A phenylalanine sits on a helix of DarP, an aromatic ring in a site otherwise rich in charged and polar side chains. DarP, the dual-action ribosomal maturation protein of Gammaproteobacteria, is the target here for a minibinder of 65 residues.

Target sequence: MTDEIPESERPSKTAVKKEMQVLQQLGEKLVKLSNNELAKITIHDEHLIEALSTARKLTSREALRRQLQYIGKLMRGIDLTEIEAGLAKREEGQREQAQQFHRLELLRDELAETGIGAIEKALNVYPHGDRQRLRQLVMQIDKDAQAKKPPAAKRKLFQYLKELQAAKPAD

Starting binder: MELNPEEQELFEAIKKAYDEGDEEEQKEAIKAFKEAPPSTQEDVLFALREEGYGDVYDELIKALQ

This is the structural model for those sequences.
């Protein structure tokens, strides 16, 4: 037990506040996980397990805020290595999927805005794509917009591009 | 993405509101989304973007701010 710590070695109020903010953000990430994703993260502390279970059922923003503060306090006394590793692995996977969605969305939007002129670019990326289907989707997007209809064809184009990406031959 | 029954119900309601509904139906869908648990919100957001509802995804993100 160390009863005395030099003043210069003690964390400042600002450093403690920053630590608690980081722990609360970590707790927020855990609360947002699906049940299957949370099950993949090893958590040994029974109080933290129970606190997370409670938080994940809350629908009041104020109640959730208070529960996250409590979770942050619990986490301050726990070895977080396995939790941090599990979240980092998930976040890497999420970044990869978000980049893939973004690339598909950019190509979809170029097809929607440029029209038939972008089809050759799309076929350069996906040589196995059906030119006639791309043309029909692009033309229908303009019809949906002119009729002020929901963008059903634009959503179908995204789905078609996603299908083409999934069927892309391995190099 | 696999959604549990409650997530699936919210997901379908949001799609219907934006595919077929008027502004009041969309406001009701947004309200239901905001009242959902955090994990439900995250799963529904991912499913919407995955199915090409990136515009709806963006609108729901703004509603949480």
């Amino acid at each position: 037990m160390t009863d005395e710590i030099p003043e210069s070695e003690r964390p400042s109020k600002t450093a403690v506040k920053k630590e608690m903010q980081v722990l609360q953000q970590l707790g927020e990430k855990l609360v947002k996980l699906s049940n299957n994703e949370l099950a993949k993260i090893t958590i040994h502390d029974e109080h933290l397990i129970e606190a997370l279970s409670t938080a994940r059922k809350l629908t009041s923003r104020e109640a959730l805020r208070r529960q996250l503060q409590y979770i942050g306090k619990l986490m301050r006394g726990i070895d977080l290595t396995e939790i941090e590793a599990g979240l980092a692995k998930r976040e890497e996977g999420q970044r990869e999927q978000a980049q893939q969605f973004h690339r598909l969305e950019l190509l979809r939007d170029e097809l929607a805005e440029t029209g038939i002129g972008a089809i050759e670019k799309a076929l350069n990326v996906y040589p196995h794509g059906d030119r006639q289907r791309l043309r029909q989707l692009v033309m229908q997007i303009d019809k949906d917009a002119q009729a002020k209809k929901p963008p059903a064809a634009k959503r179908k184009l995204f789905q078609y591009l996603k299908e083409l990406q999934a069927a892309k031959p391995a190099d | 993405m696999e959604l549990n029954p409650e997530e699936q119900e919210l997901f379908e309601a949001i799609k219907k509101a934006y595919d077929e509904g008027d502004e009041e139906e969309q406001k009701e869908a947004i309200k239901a989304f905001k009242e959902a648990p955090p994990s439900t919100q995250e799963d529904v957001l991912f499913a919407l973007r995955e199915e090409g509802y990136g515009d709806v995804y963006d609108e729901l993100i703004k509603a949480l701010q």

All structures and outcomes here are computed predictions, with no measured affinities behind them.

In the starting model, binder helix 3 lays F46, R49 and E50 against that phenylalanine, the target's F101. Binder D19, Y53 and D55 gather around target R155. Each candidate is compared with its parent, the best design so far.

## Candidate 1

What happens with D to Y at position 19 in helix 1, plus G to D at position 52 and Y to E at position 53 in a loop?

Result: Predicted binding is much weaker. In the parent, D19 forms a salt bridge with target R155, Y53 rests against that arginine and G52 lies close by. The candidate cannot be placed reliably. Disruption around R155 is a plausible cause, though no single mutation can be blamed.

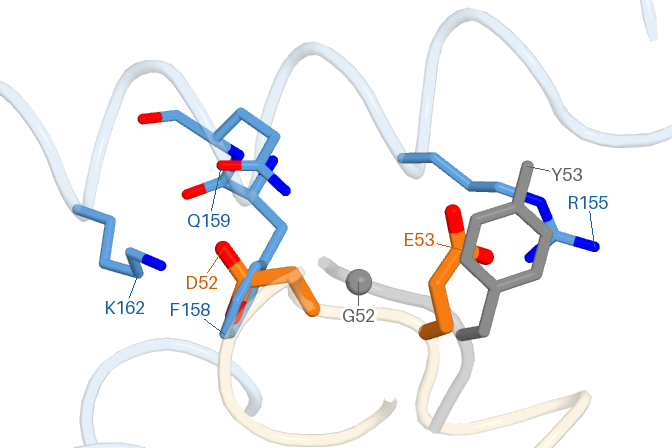
G to D at position 52 and Y to E at position 53 are overlaid on the parent's pose, with old side chains gray, new ones orange, and target R155, F158, Q159 and K162 blue. In every panel, a dashed line is a polar contact in that particular model; the description keeps to bonds found in a majority of the models.

## Candidate 2

Does P to M at position 37, in the loop before helix 3, make a difference?

Result: Predicted binding is about the same, and the parent stays. Methionine keeps proline's contact with target T59 and adds L58. Binder P38 trades target V31 for K32, and binder E42 gains a hydrogen bond to target Q94, with no evident net benefit.

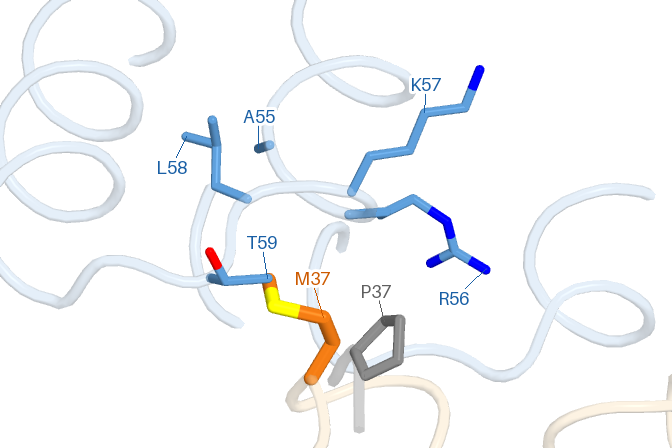
P to M at position 37, beside target A55 through T59.

## Candidate 3

How does the binder fare with Y to R at position 18, D to E at position 43 and E to R at position 50?

Result: It is expected to be a much weaker binder. In the parent, Y18 in helix 1 and D43 in helix 3 only graze the target, while E50 lies against target F101 and pairs with K162. Reversing that charge could hurt, but without a dependable pose the three effects cannot be separated.

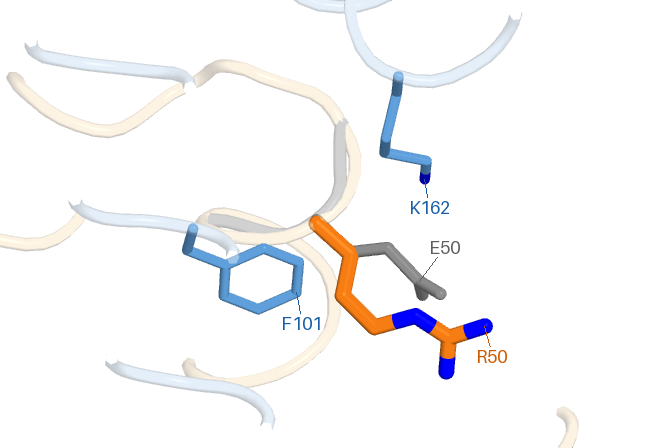
E to R at position 50, overlaid on the parent's pose near target F101 and K162.

## Candidate 4

What does Y to E at position 53 do by itself?

Result: The mutation is predicted to destabilize the complex. The loop tyrosine lies against target R155, and its replacement leaves the pose uncertain. Although glutamate complements arginine's charge, a broad aromatic face probably suits this spot better.

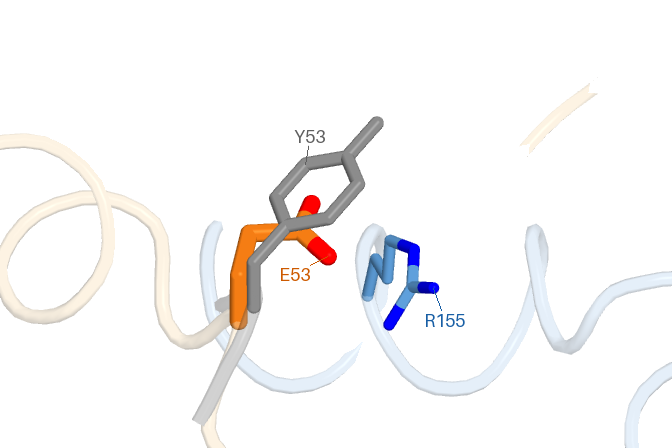
Y to E at position 53, overlaid on the parent's pose beside target R155.

## Candidate 5

What follows from S to Y at position 39, early in helix 3?

Result: The candidate is predicted to bind more weakly. Serine skims target V31, K32 and L33, and with tyrosine no trustworthy arrangement emerges. The ring may be too bulky for that space.

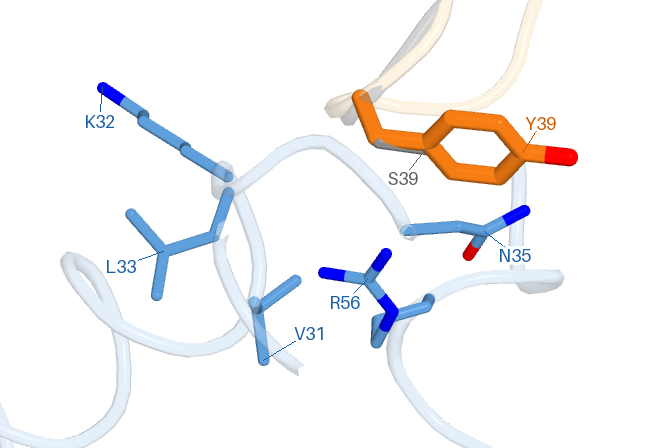
S to Y at position 39, with target V31, K32, L33, N35 and R56.

## Candidate 6

How does helix 3 respond to P to Q at position 38, E to M at position 50 and E to S at position 51?

Result: Predicted binding is weaker. The parent's P38 touches target V31, its E50 pairs with target K162, and its E51 makes a backbone hydrogen bond with target Q159. Methionine cannot keep a salt bridge, which may contribute, but the pose is unresolved and the mutations come together.

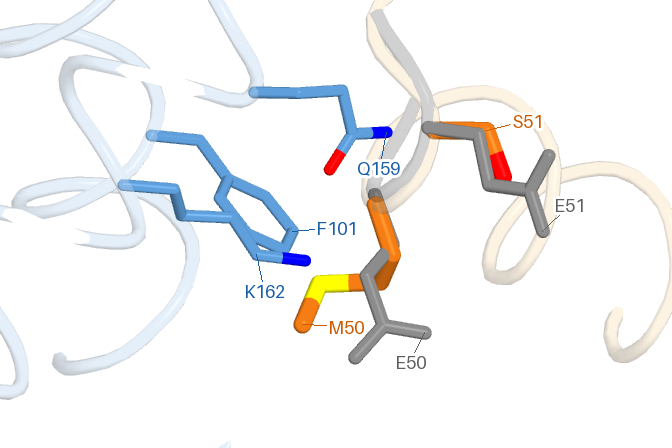
E to M at position 50 and E to S at position 51, overlaid on the parent's pose near target F101, Q159 and K162.

## Candidate 7

What about S to A at position 39?

Result: This candidate is predicted to bind more tightly and becomes the parent. Like serine, alanine lightly brushes target V31, K32 and L33, now with R56 as well. Such faint contacts explain little. Alanine favors helices, so it may steady helix 3 while staying small.

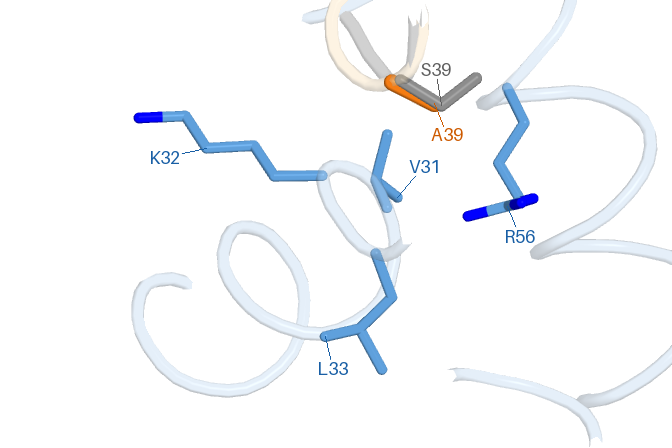
S to A at position 39, near target V31, K32, L33 and R56.

## Candidate 8

What comes of combining E to Q at position 7, E to N at position 35 and E to R at position 50?

Result: Predicted binding is essentially unchanged, so none is kept. Position 7 in helix 1 has no lasting contact either way, and position 35 in helix 2 stays at the fringe of target T59. Binder R50 retains the packing against target F101 and a backbone hydrogen bond with K162, but the salt bridge gives way to neighboring positive charges.

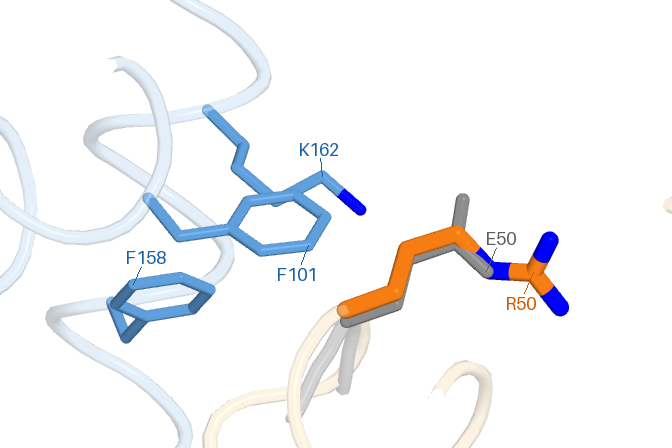
E to R at position 50, with target F101, F158 and K162.

## Candidate 9

What is the effect of D to W at position 55, in helix 4?

Result: It is predicted to destabilize the complex greatly. Aspartate forms a salt bridge with target R155, whereas the tryptophan version has no reliable placement. Lost charge, added bulk or both could be responsible.

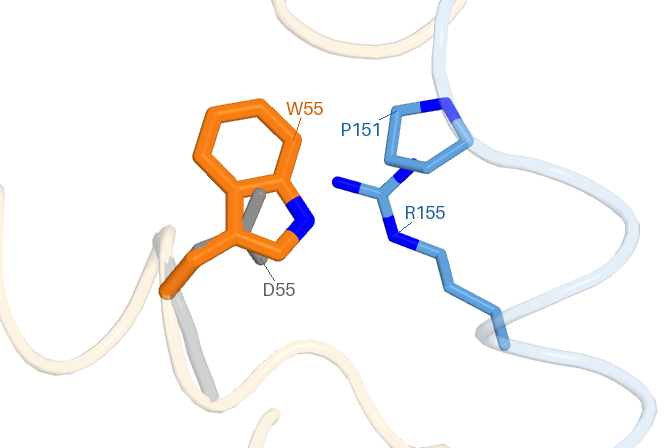
D to W at position 55, overlaid on the parent's pose by target P151 and R155.

## Candidate 10

Where do D to L at position 19, A to Q at position 39 and E to S at position 51 lead?

Result: The candidate is expected to be a far weaker binder. It removes an acid near target R155, enlarges the small residue near target K32, and replaces a glutamate that shares a backbone hydrogen bond with target Q159. Any of these could matter, and the pose is too uncertain to tell.

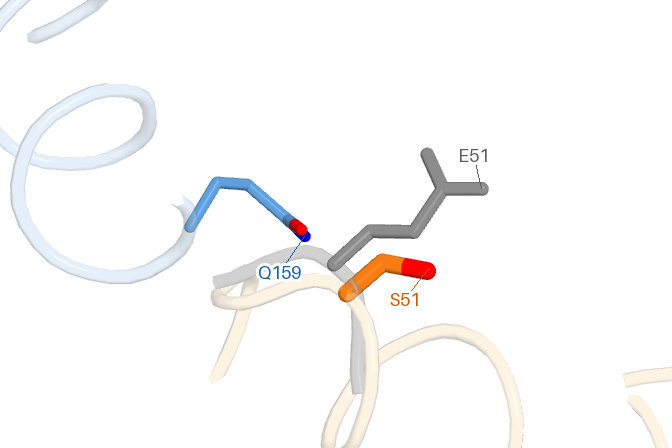
E to S at position 51, overlaid on the parent's pose next to target Q159.

## Candidate 11

What happens with P to M at position 37, E to R at position 50 and Y to M at position 57?

Result: Predicted binding is much stronger, and all three pass into the new parent. The binder shifts, so M37 lies against target E28, where proline had touched T59. Binder R50 keeps its hold on target F101 and its backbone hydrogen bond with K162, without the salt bridge. Position 57 in helix 4 makes no steady contact before or after.

The binder's N-terminus also joins in, with M1 against target R90 and E2 hydrogen bonding to target S34, while binder P38 leaves target V31. Since M37 and R50 each appeared in a neutral candidate, the gain may depend on the combination and its new pose.

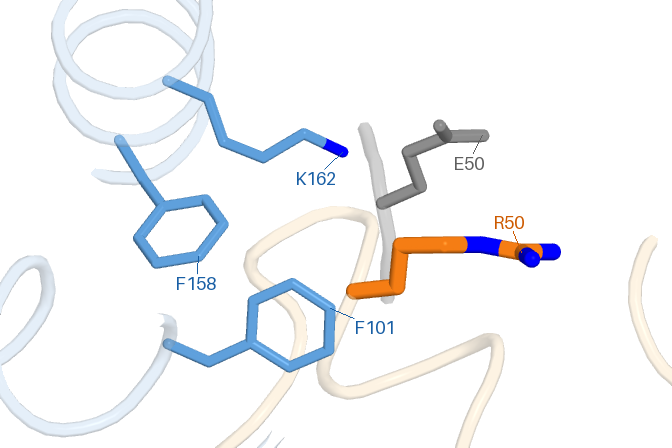
E to R at position 50, alongside target F101, F158 and K162.

## Candidate 12

Does D to E at position 43, in helix 3, matter?

Result: The candidate is predicted to bind much more weakly. Either acid forms a salt bridge with target R90, but with glutamate, binder M1 and E2 lose their contacts with target R90 and S34, while binder M37 gains target T59. The extra methylene may nudge the binder enough to release its N-terminus.

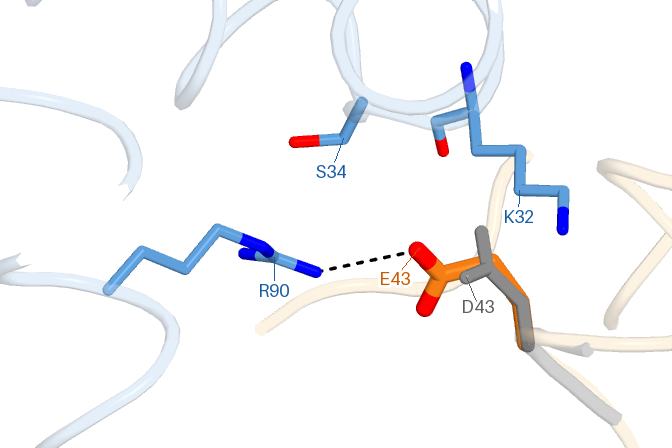
D to E at position 43, with the parent overlaid on the new pose near target K32, S34 and R90.

## Candidate 13

What if R to E at position 50 restores the starting residue?

Result: Predicted binding is far weaker. Glutamate still meets target F101 and makes backbone hydrogen bonds with Q159 and K162, but its old salt bridge does not return, and binder M1 and E2 lose their contacts. This reversal isolates arginine as important in this parent, perhaps because it supports the shifted pose.

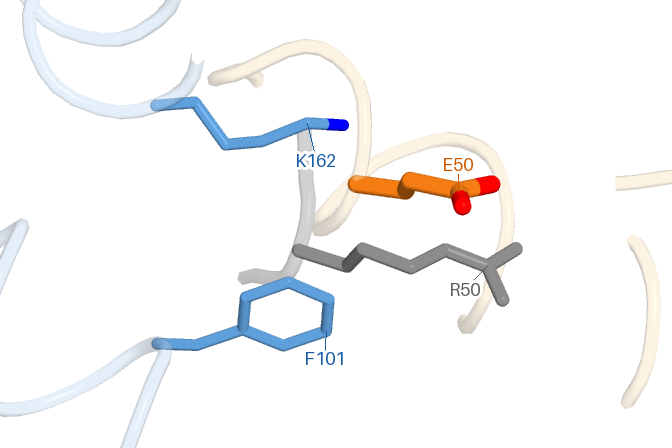
R to E at position 50, beside target F101 and K162.

## Candidate 14

How does E to Q at position 7, in helix 1, perform alone?

Result: It is predicted to stabilize the complex and is carried forward. Glutamate only grazes target K32, whereas glutamine hydrogen bonds to that residue's backbone, plausibly because an amide can donate a hydrogen bond and a carboxylate cannot. Binder E2 gains packing against target N36, and binder A39 a backbone hydrogen bond with target E28. In exchange, binder M1 leaves target R90 and E2 loses its hydrogen bond to target S34. In candidate 8, before the pose shifted, this glutamine had no steady partner.

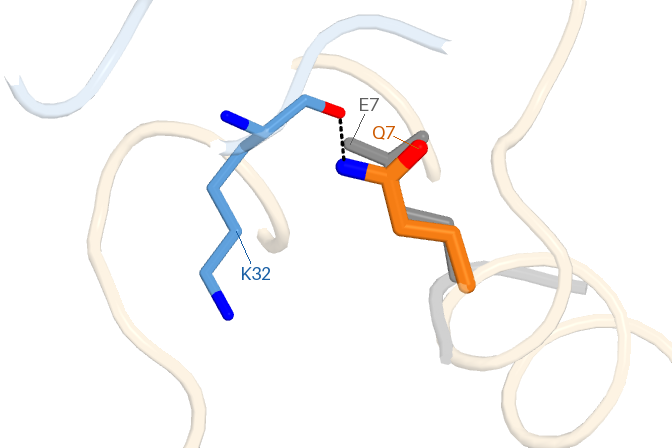
E to Q at position 7, next to target K32.

## Candidate 15

What changes with P to N at position 38, at the start of helix 3?

Result: Predicted binding stays about level, and proline is retained. Asparagine turns a glancing contact with target E28 into a backbone hydrogen bond. Losing proline's rigidity may offset that gain.

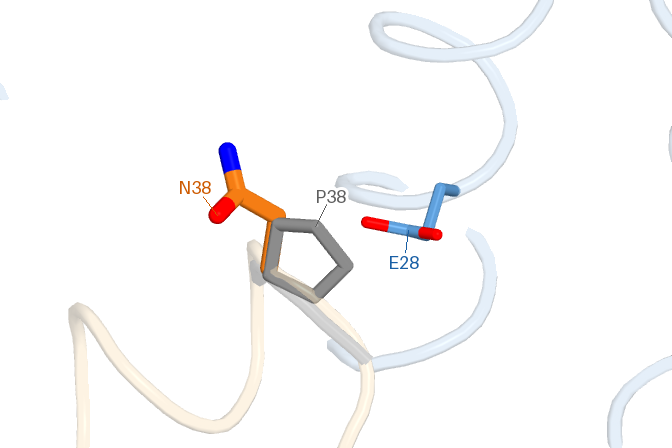
P to N at position 38, by target E28.

## Candidate 16

How does E to Q at position 42, in helix 3, play out?

Result: This is expected to be a much weaker binder. Glutamate brushes target K29, while glutamine brushes K32 and R90. Binder E2 loses contacts with target N36 and E37, and binder Q7 its hydrogen bond to target K32. The negative charge may help align the binder among these basic residues, even without a close salt bridge.

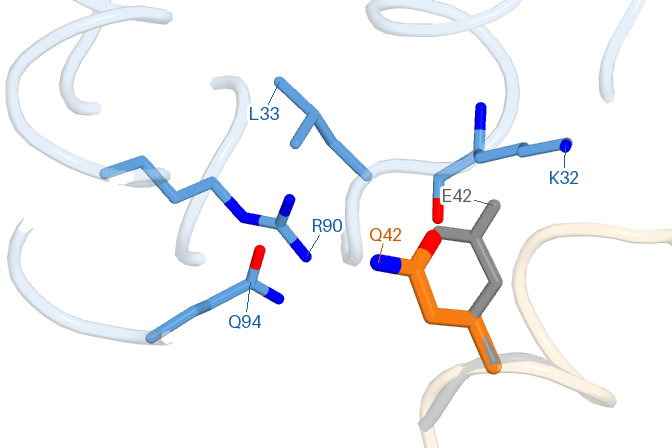
E to Q at position 42, with the parent overlaid on the new pose near target K32, L33, R90 and Q94.

## Candidate 17

What does R to L at position 49, in helix 3, bring?

Result: Predicted binding is weaker. Arginine lies along target F101 and forms a salt bridge with E105, while leucine touches F101 and A98 but has no charge. New contacts, including a salt bridge from binder E51 to target K162, apparently fail to make up for the lost pairing.

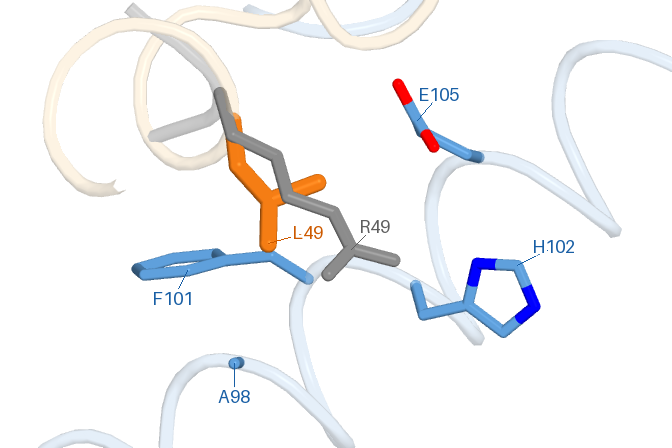
R to L at position 49, with target A98, F101, H102 and E105.

## Candidate 18

What about N to E at position 4, in the N-terminal loop?

Result: The candidate is predicted to bind more weakly. Asparagine hydrogen bonds to the backbone of target K32, but glutamate finds no lasting partner, and binder E2 loses contacts with target S34 and N36. Contacts gained with target R61 and T59 do not seem to compensate. An amide donor probably suits this position.

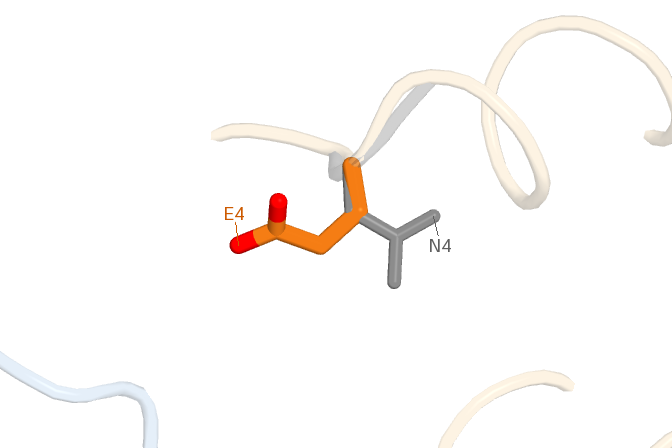
N to E at position 4, with the parent overlaid on the new pose and no target residue near enough to draw.

## Candidate 19

Does E to A at position 35, in helix 2, alter anything?

Result: Predicted binding is much the same, and the parent stays. A backbone hydrogen bond with target R61 fades to a light touch, suggesting that this bond contributes little.

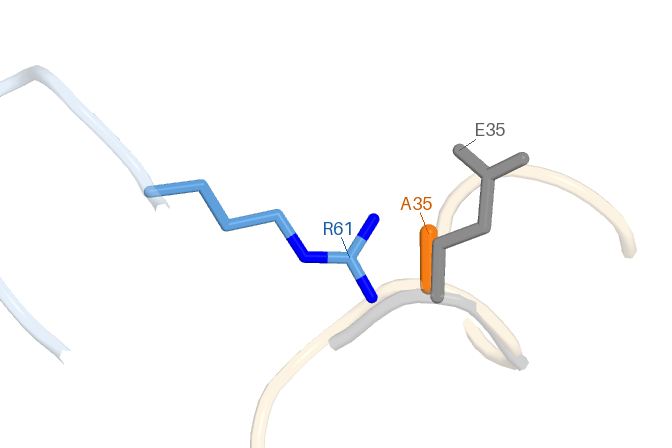
E to A at position 35, near target R61.

## What the predictions favor

The best design overall is candidate 14: MELNPEQQELFEAIKKAYDEGDEEEQKEAIKAFKEAMPATQEDVLFALRREGYGDVMDELIKALQ

It carries E to Q at position 7, P to M at position 37, S to A at position 39, E to R at position 50 and Y to M at position 57. It is predicted to bind much more tightly than the start, and its interface is modelled with confidence.

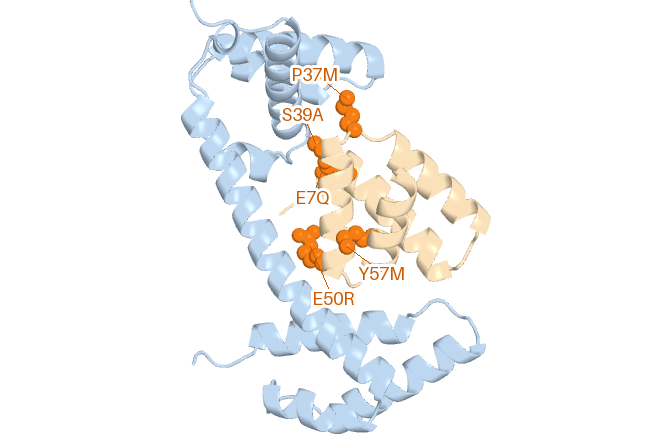
The final complex, with the target pale blue, the binder pale orange and side chains that differ from the start as orange spheres.

Around target F101, the predictions favor aromatic and long side chains: binder F46, which is never varied, and arginines at 49 and 50. R49 also pairs with target E105, while R50 shows its value only in the shifted pose. Around target R155, they favor an aromatic residue at binder position 53 and aspartate at 55. Binder D19 adds a salt bridge there, though it is never tested alone.

Along target E28 to E37, the favored binder offers amides at 4 and 7 to the backbone of target K32, an acid at 6 to its charge, and a small alanine at 39, with binder E2 and M37 packing alongside. It also keeps glutamate at 42 and the short aspartate at 43, the latter paired with target R90.

The predictions argue against bulk at binder positions 39 and 55, glutamate at 4, 43 or 53, and removing the charge at 42 or 49. Above all, they favor keeping the N-terminus seated, since even conservative mutations in helix 3 can come with lost contacts there and much weaker predicted binding.